# Reading a nanobody's interface with a fungal esterase

The binder, a nanobody, covers a surface of loops and helical segments on an SGNH hydrolase-type esterase domain-containing protein from leotiomyceta. Nothing here was measured in a lab: structures are modelled, and each effect is judged from the predicted interface.

Target sequence: MVFGDSYSTTGSWFPGDKSSTRNPIGNPSMPGQTTSGGLNWVGQVTSQLNNSLVLTYDFAVTGATTDKELVDTYASDCFDDQVDTFHSNLASKPSYAPWTPKNTLAAVWIGINDVGENFWDRRPAPIDTILDRYFELLQILYDDGVRKFVLLTIPPFDRAPVMIGQSQIDLKQLRSDIDTYNSDIAQRLTAFKNANRGVTAQVFDTAPYFEVAMNNPKAYGAPDATCVNSDGVSCLWHDNYHPGLAIHKLVALGFVDALTGSFF

Starting nanobody: EVQLAESGGGLVEPGGSLRLSCAASGRIFFFSDMGWGRQAPGKQRELVATIDFRGTTNYVDSVKGRFTISRDNAKNTVYLQMNSLKPEDTAVYYCNATPSTPYDPLKDSWGQGTQVTVSS

Structure prediction before any mutation:
């Protein structure tokens, strides 16, 4: 199961076709509707890097925050709505998705837009309030029977092309919010594991996989670290905010490696 | 919601100068290519100057060397400095925001316009 925003969405619509051998993301047809210019890290993990059949329910929605009542957004569904969809439809382990605590992983990559929306409004993100809600939502998943979690860190999107021309003062505030968010997730996950029996959970740090490409763009087929190309391959960035295929592949490889022996 | 707010139009003599301003919300400003269009009486509206998130500018030939588009990222504001104004520059000038990413639900947006009149 995947929860998140534009960095993780495949355009799956829950009432549509369910995940199957024929299409492991259910809908739409692979690679799905992504922001990468092709197959994103979810599609890579599901269909390219899998050792056995992996069925993925991807609830991620472009523009999602943790909760739009805390951080407003244009997104139709935020992380709270995605968890509600899981709770209302999959918590009963229906015949089309007879998941178990042992065979199911919840991957959560949310917070880019919680920090980003506050940045565009020139204010610090209310990180404690956001993460209180984030972990309330994880508790709902645990109470529904989910036992395996991976929490992906906010990537260094302060280095995205859209950030060109931001003042050093504003970029320092953005970097501070990213670092605080990622540090606080790790602390709160420790508390969550201590409070909830039978949890297997880890933080997956996404930063190294962005940084290796951005520090060596020519090694990944890009002329520099900030160029944009809609083809998803000629630059590291598909548009001014969303990584292309090289970064998504690196994230996917790192994700599988980090979970080798625990889930994969 | 108020998307684009223009100011700075007026009446000026040939060879004079005006500076137009357009303020936008932070999200519109950074996820759009910003620009200025103009519509003279009886003509279609045309983009005359654009500036992207990198600060890269583009101009139509009729204004090159006379008009300068710039941006102030701290104020979410784009400017059009218009120098050496000619009677043919008389038009309503509109601020424009064109989404730079296909995943943003923003539409190509135009302000309400500000009149520039160059007396002949």

Numbering is sequential along each chain, not by an antibody scheme. All edits are to the binder and are made on the template, the best design so far.

## Trial 1

Would Arg27→Lys, Ser100→Arg and Tyr103→Lys make predicted binding worse or better?

Much worse, with no reliable pose. In CDR1, Arg27 had formed a salt bridge with the target's Glu117. In CDR3, Ser100 had hydrogen-bonded to the target's Asn240, and Tyr103 to its Thr34 backbone and His238. Long, charged replacements may fit these polar contacts poorly.

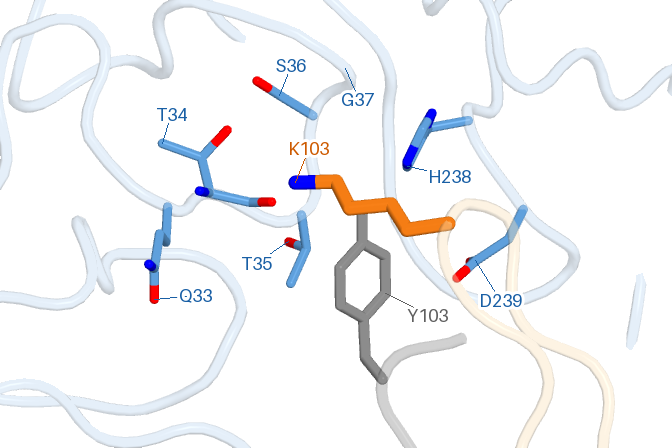
Tyr103→Lys is overlaid on the earlier pose, with the old side chain gray, the new one orange, and target residues including Thr34, Thr35 and His238 blue. Only one of the repeated predictions is pictured each time, with dashes for its possible hydrogen bonds; some don't hold up in repeat predictions, and the text doesn't count them.

## Trial 2

Are Arg27→Ser, Phe30→Tyr and Pro102→Leu a help, a hindrance or neither for predicted binding?

A major hindrance, leaving the pose uncertain. Serine cannot keep Arg27's salt bridge, and tyrosine adds a hydroxyl where CDR1's Phe30 lay against the target's Trp120 and Gln166. Pro102 had no consistent contact, but may have shaped CDR3.

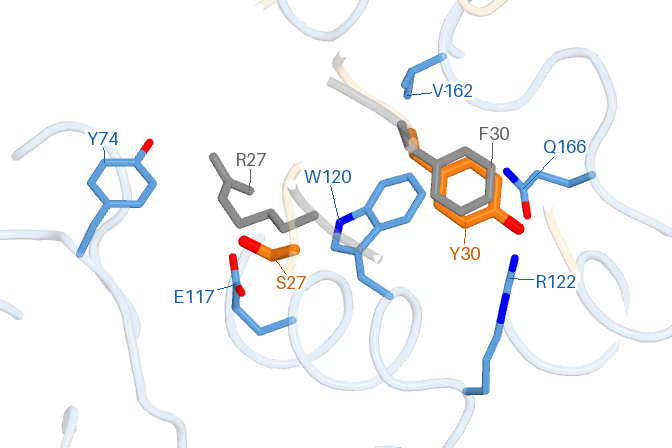
Phe30→Tyr and Arg27→Ser are overlaid on the earlier pose near the target's Tyr74, Glu117, Trp120 and Gln166.

## Trial 3

How does the variant with Phe30→Trp, Thr56→Ile and Pro105→Gly fare against the template?

It fares better in the prediction and becomes the template. The larger Trp30 keeps the target's Trp120 and Gln166, reaches Val162 and Gly165, and forms a backbone hydrogen bond to Asn240. Gly105 in CDR3 largely gives up proline's packing on the target's Tyr74, while CDR2's position 56 makes no lasting contact either way.

The pose shifts, and Arg27 trades the target's Tyr74 for packing on Trp120 and a salt bridge to Asp121. Broader CDR1 contact plausibly explains the gain, though no edit is isolated.

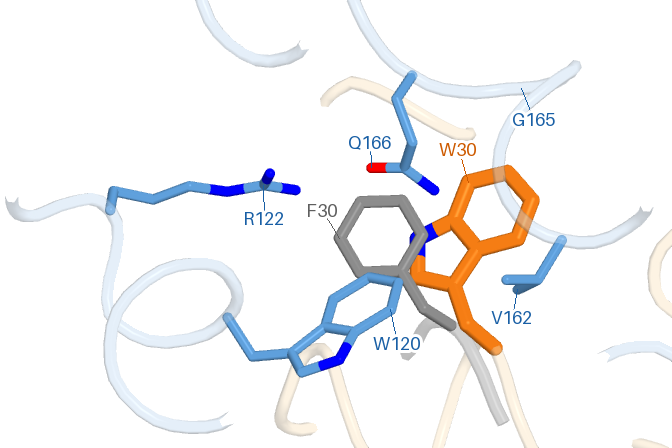
Phe30→Trp is shown beside the target's Trp120, Val162, Gly165 and Gln166.

## Trial 4

What's the verdict on Ser100→Thr, Thr101→Phe and Asp104→Pro, all in CDR3?

Neutral: predicted binding is about unchanged, so the template stays. Thr100 hydrogen-bonds to the target's Asn240, as Thr101 had, and Phe101 spreads across its Asp239 to His242. Pro104 replaces aspartate's hydrogen bonds to the target's Thr73 and Tyr74 with packing on Thr62, Gly63, Tyr74 and Ala75, also removing a negative charge near Glu117. Lost contacts, including Trp30's with the target's Val162 and Asn240, may offset these gains.

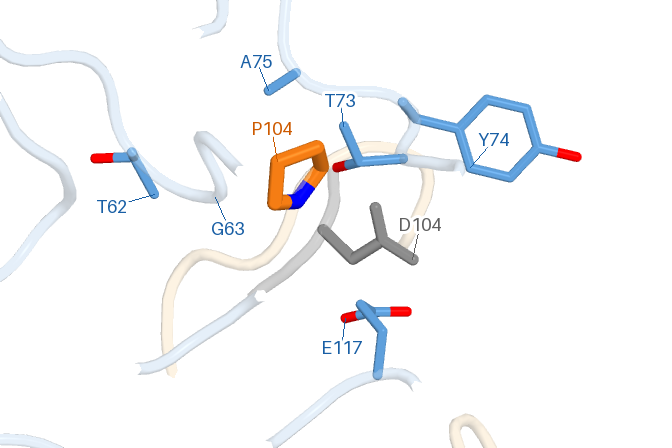
Asp104→Pro is shown among the target's Thr62, Gly63, Thr73, Tyr74, Ala75 and Glu117.

## Trial 5

Would Thr101→Phe, Pro102→Phe and Asp104→Pro leave the modelled binding worse or better?

Better, and all three are carried forward. Phe101 and Pro104 pack as in trial 4, while Phe102 rests on the target's Thr62, whereas proline had come to lie on its His242. Trp30 keeps the target's Val162 this time. The advantage over trial 4 could come from adding Phe102, keeping Ser100, or both.

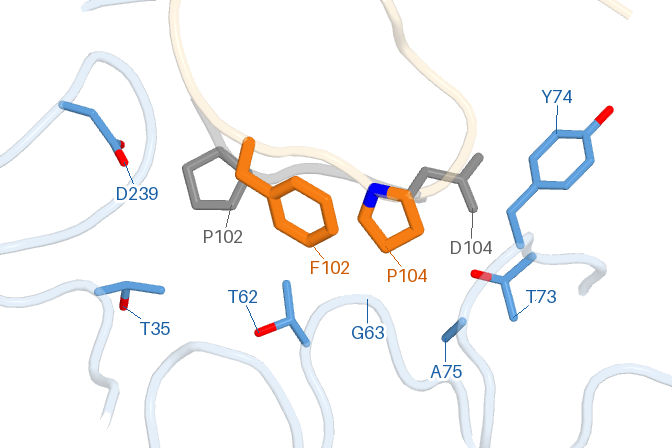
Asp104→Pro and Pro102→Phe are shown near the target's Thr62, Gly63, Tyr74 and Ala75.

## Trial 6

Do Arg54→Leu, Phe101→Gln and Pro104→Ala help or hinder expected binding, or do neither?

They hinder it greatly. In CDR2, Leu54 touches the target's Ile164 but loses arginine's hydrogen bond to the Thr226 backbone. Gln101 no longer reaches the target's Tyr241 or His242, and Ala104 keeps only Thr62. The pose shifts and Arg27 leaves the target's Trp120 and Asp121, suggesting that the loops support one another.

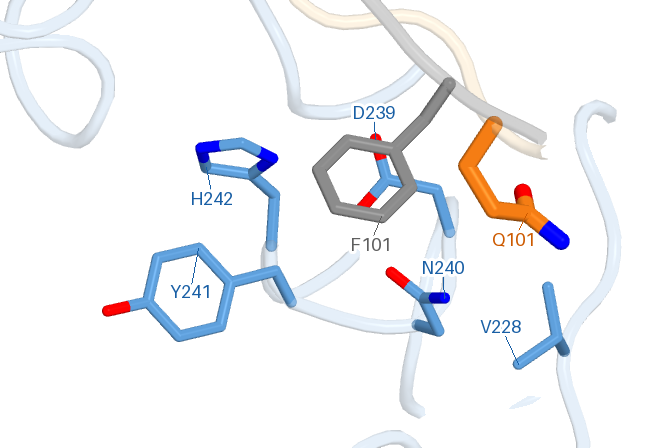
Phe101→Gln is shown beside the target's Asp239, Asn240, Tyr241 and His242.

## Trial 7

How does a variant carrying Phe53→Leu, Tyr103→Leu and Pro104→Lys compare with the template?

It is predicted to fare far worse, and no dependable pose emerges. CDR2's Phe53 had covered the target's Pro161, Val162, Ile164 and Asn240. Leu103 lacks the hydroxyl that, by now, bonded to the target's Glu117, and Lys104 puts a flexible, charged chain where proline packed. The blame cannot be divided.

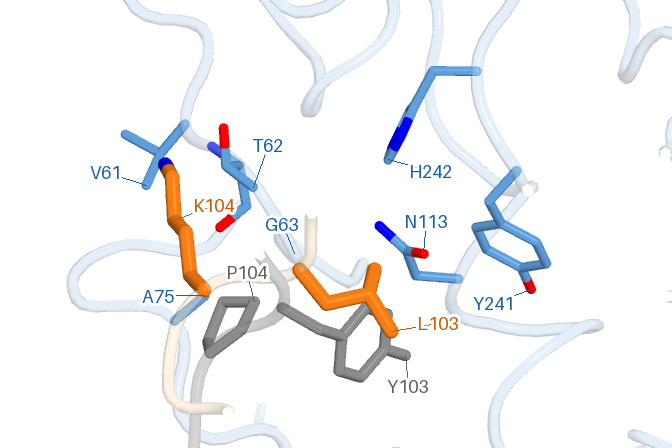
Pro104→Lys and Tyr103→Leu are overlaid on the earlier pose near the target's Thr62, Gly63, Ala75 and Tyr241.

## Trial 8

What's the call on Trp30→Thr, Phe101→Asn and Gly105→Tyr?

Strongly unfavourable for predicted binding, with no convincing placement. Small polar residues replace the rings that covered the target's Trp120 region and Asp239 to His242, probably sacrificing buried surface. Tyrosine also adds bulk where Gly105 only grazed the target's Tyr74.

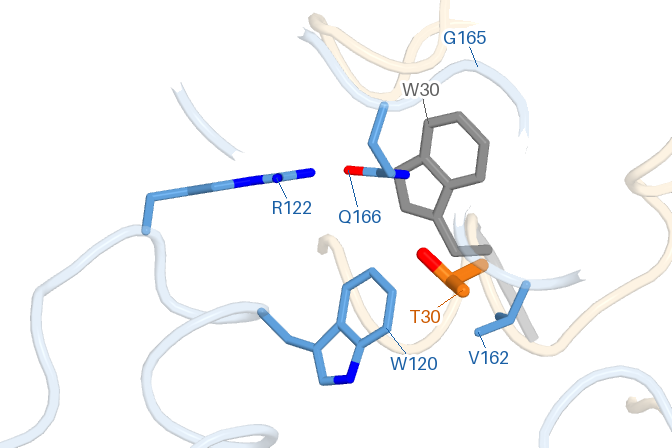
Trp30→Thr is shown near the target's Trp120, Val162, Gly165 and Gln166.

## Trial 9

Would Phe53→Leu, Thr98→Lys and Ser100→Thr worsen or improve predicted binding?

They improve it, and this becomes the template. Leu53 keeps the target's Val162 and Ile164 while releasing Pro161 and Asn240, and neighbouring Arg54 gains Ile164. Thr100 preserves serine's hydrogen bond to the target's Asn240, and CDR3's position 98 has no stable contact before or after. The contacts do not clearly explain the gain, but Leu53, also present in trial 7, is evidently tolerated here.

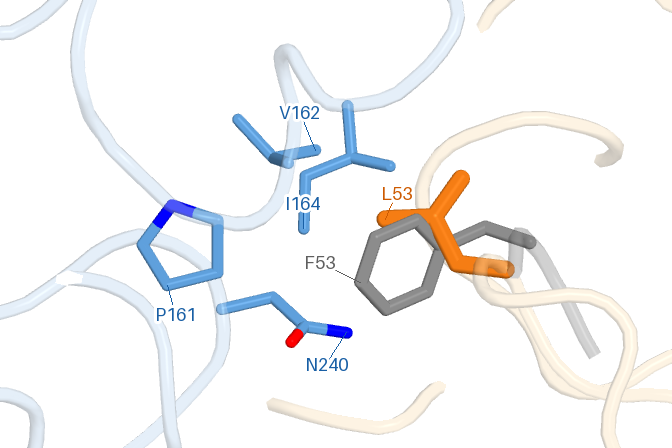
Phe53→Leu is shown against the target's Pro161, Val162, Ile164 and Asn240.

## Trial 10

For modelled binding, are Arg27→Lys, Phe101→Leu and Tyr103→Ser a help, a hindrance or neither?

A severe hindrance, and the pose cannot be trusted. Arg27 had joined the target's Glu117 and Asp121 while lying on Trp120, a role its flat, branched tip may fill better than lysine's amine. Leu101 lacks the ring that reached the target's Tyr241 and His242, and Ser103 is probably too short to reach its Glu117.

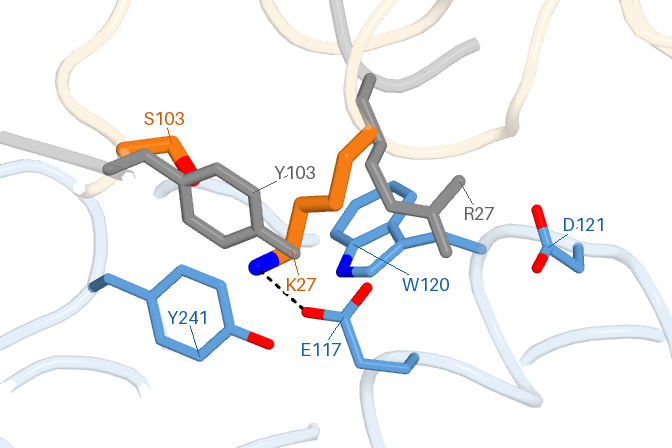
Arg27→Lys and Tyr103→Ser are shown near the target's Glu117, Trp120, Asp121 and Tyr241.

## Trial 11

How does the template fare once given Arg54→Tyr, Phe101→Leu and Pro104→Glu?

Far worse, by prediction. Tyr54 holds neither the target's Ile164 nor its Thr226, Leu101 only brushes Val162 and Asn240, and Glu104 retains just Thr62. As in trial 6, the pose moves and Arg27 loses the target's Trp120 and Asp121. Hydrophobicity alone may not suffice at position 101.

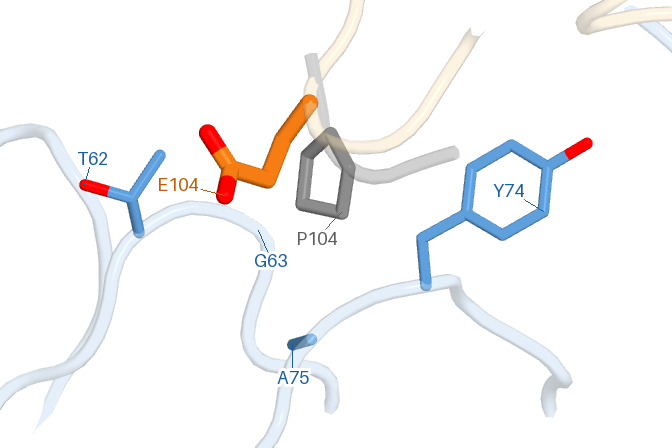
Pro104→Glu is shown beside the target's Thr62, Gly63, Tyr74 and Ala75.

## Trial 12

What's the verdict on Arg27→Lys, Phe31→Leu and Pro104→Leu?

Very unfavourable, with much weaker predicted binding. Lys27 keeps the salt bridge to the target's Glu117 and packing on Trp120, but loses Asp121. In CDR1, Leu31 retains the target's Trp120 and Tyr241 but drops Val162. Leu104 makes only glancing contacts, suggesting that proline's compact shape matters beyond its nonpolar character.

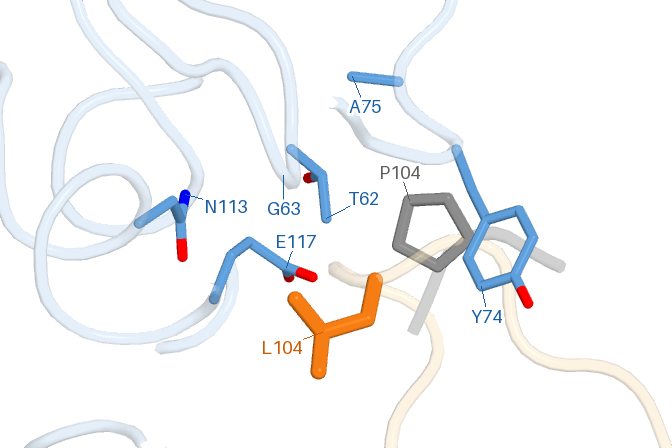
Pro104→Leu is shown among the target's Thr62, Gly63, Tyr74, Ala75, Asn113 and Glu117.

## Trial 13

With Phe31→Arg, Phe101→Thr and Pro104→Asp, is binding expected to get worse or better?

Much worse, and the model settles on no credible pose. Arg31 brings charge to where phenylalanine nestled among the target's Trp120, Val162 and Tyr241, which is likely costly. The other edits restore starting residues, removing the ring beside the target's His242 and the proline beside its Gly63.

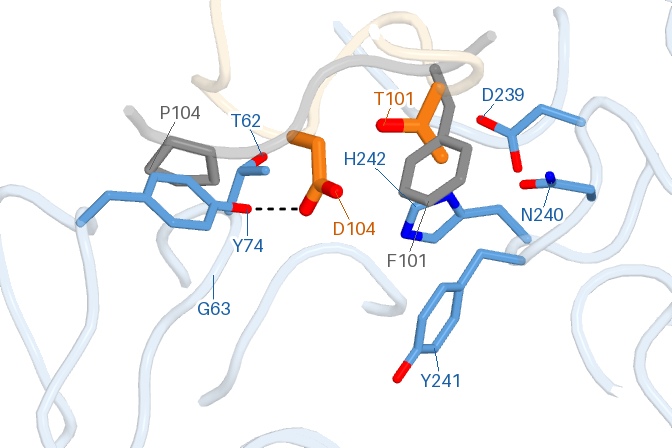
Phe101→Thr and Pro104→Asp are shown near the target's Thr62, Gly63, Tyr74 and Asp239 to His242.

## Trial 14

Do Phe31→Val, Arg54→Thr and Phe102→Tyr help predicted binding, hinder it or neither?

They hinder it sharply. Val31 no longer reaches the target's Tyr241, and Thr54 keeps Ile164 but loses the Thr226 hydrogen bond. Tyr102 rests on the target's Thr62 as phenylalanine did, making the two shortened side chains the likelier causes.

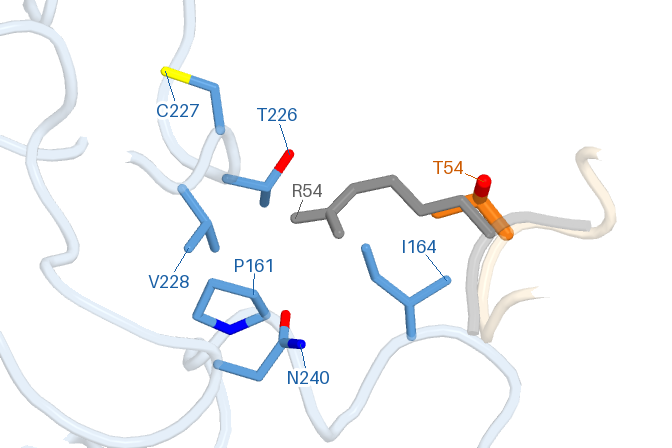
Arg54→Thr is shown near the target's Ile164, Thr226, Cys227 and Val228.

## Trial 15

How does the Trp30→Phe, Leu53→Phe and Pro104→Asp variant measure up to the template?

It fares far worse in the model. Phe30 loses the target's Gly165 but gains Val162 and Asn240, while Phe53 exchanges Ile164 for Pro161 and Asn240. Asp104 only skims the target's Tyr74 to Ser76, and Thr100 loses its bond to Asn240. All three are starting residues, so their effect probably depends on the edits around them.

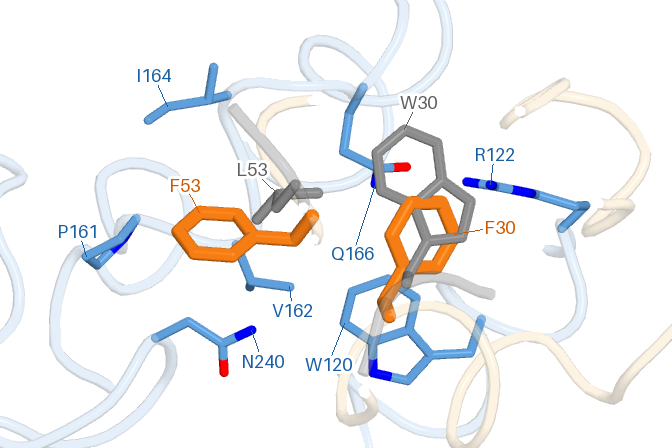
Trp30→Phe and Leu53→Phe are shown near the target's Trp120, Pro161, Val162, Ile164 and Gln166.

## The resulting design

The best design overall comes from trial 9 and combines the edits of trials 3, 5 and 9. It is predicted to bind far better than the start, with a confidently modelled interface.

Final nanobody: EVQLAESGGGLVEPGGSLRLSCAASGRIFWFSDMGWGRQAPGKQRELVATIDLRGITNYVDSVKGRFTISRDNAKNTVYLQMNSLKPEDTAVYYCNAKPTFFYPGLKDSWGQGTQVTVSS

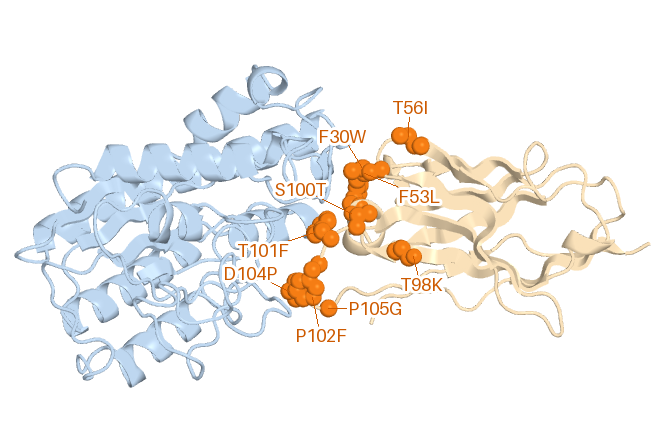
The final complex shows the target in pale blue and the binder in pale orange, with side chains that differ from the start as orange spheres.

## What this target wants

In CDR1, the predictions favor arginine at 27 for the target's Glu117 and Asp121, with large aromatics, Trp30 and Phe31, around its Trp120. In CDR2, they favor a hydrophobic residue at 53 against the target's Val162 and Ile164, and arginine at 54 to reach its Thr226 backbone.

In CDR3, they favor a small hydroxyl residue at 100 for the target's Asn240, Phe101 across its Asp239 to His242, Phe102 on its Thr62, Tyr103 bonding to its Glu117, and Pro104 against its Thr62, Gly63, Tyr74 and Ala75.

They argue against shrinking the rings at 30, 31, 101 and 103, replacing Arg27 or Arg54, or exchanging Pro104 for a charged or aliphatic residue. Because edits always came in groups, these preferences remain inferences about individual positions.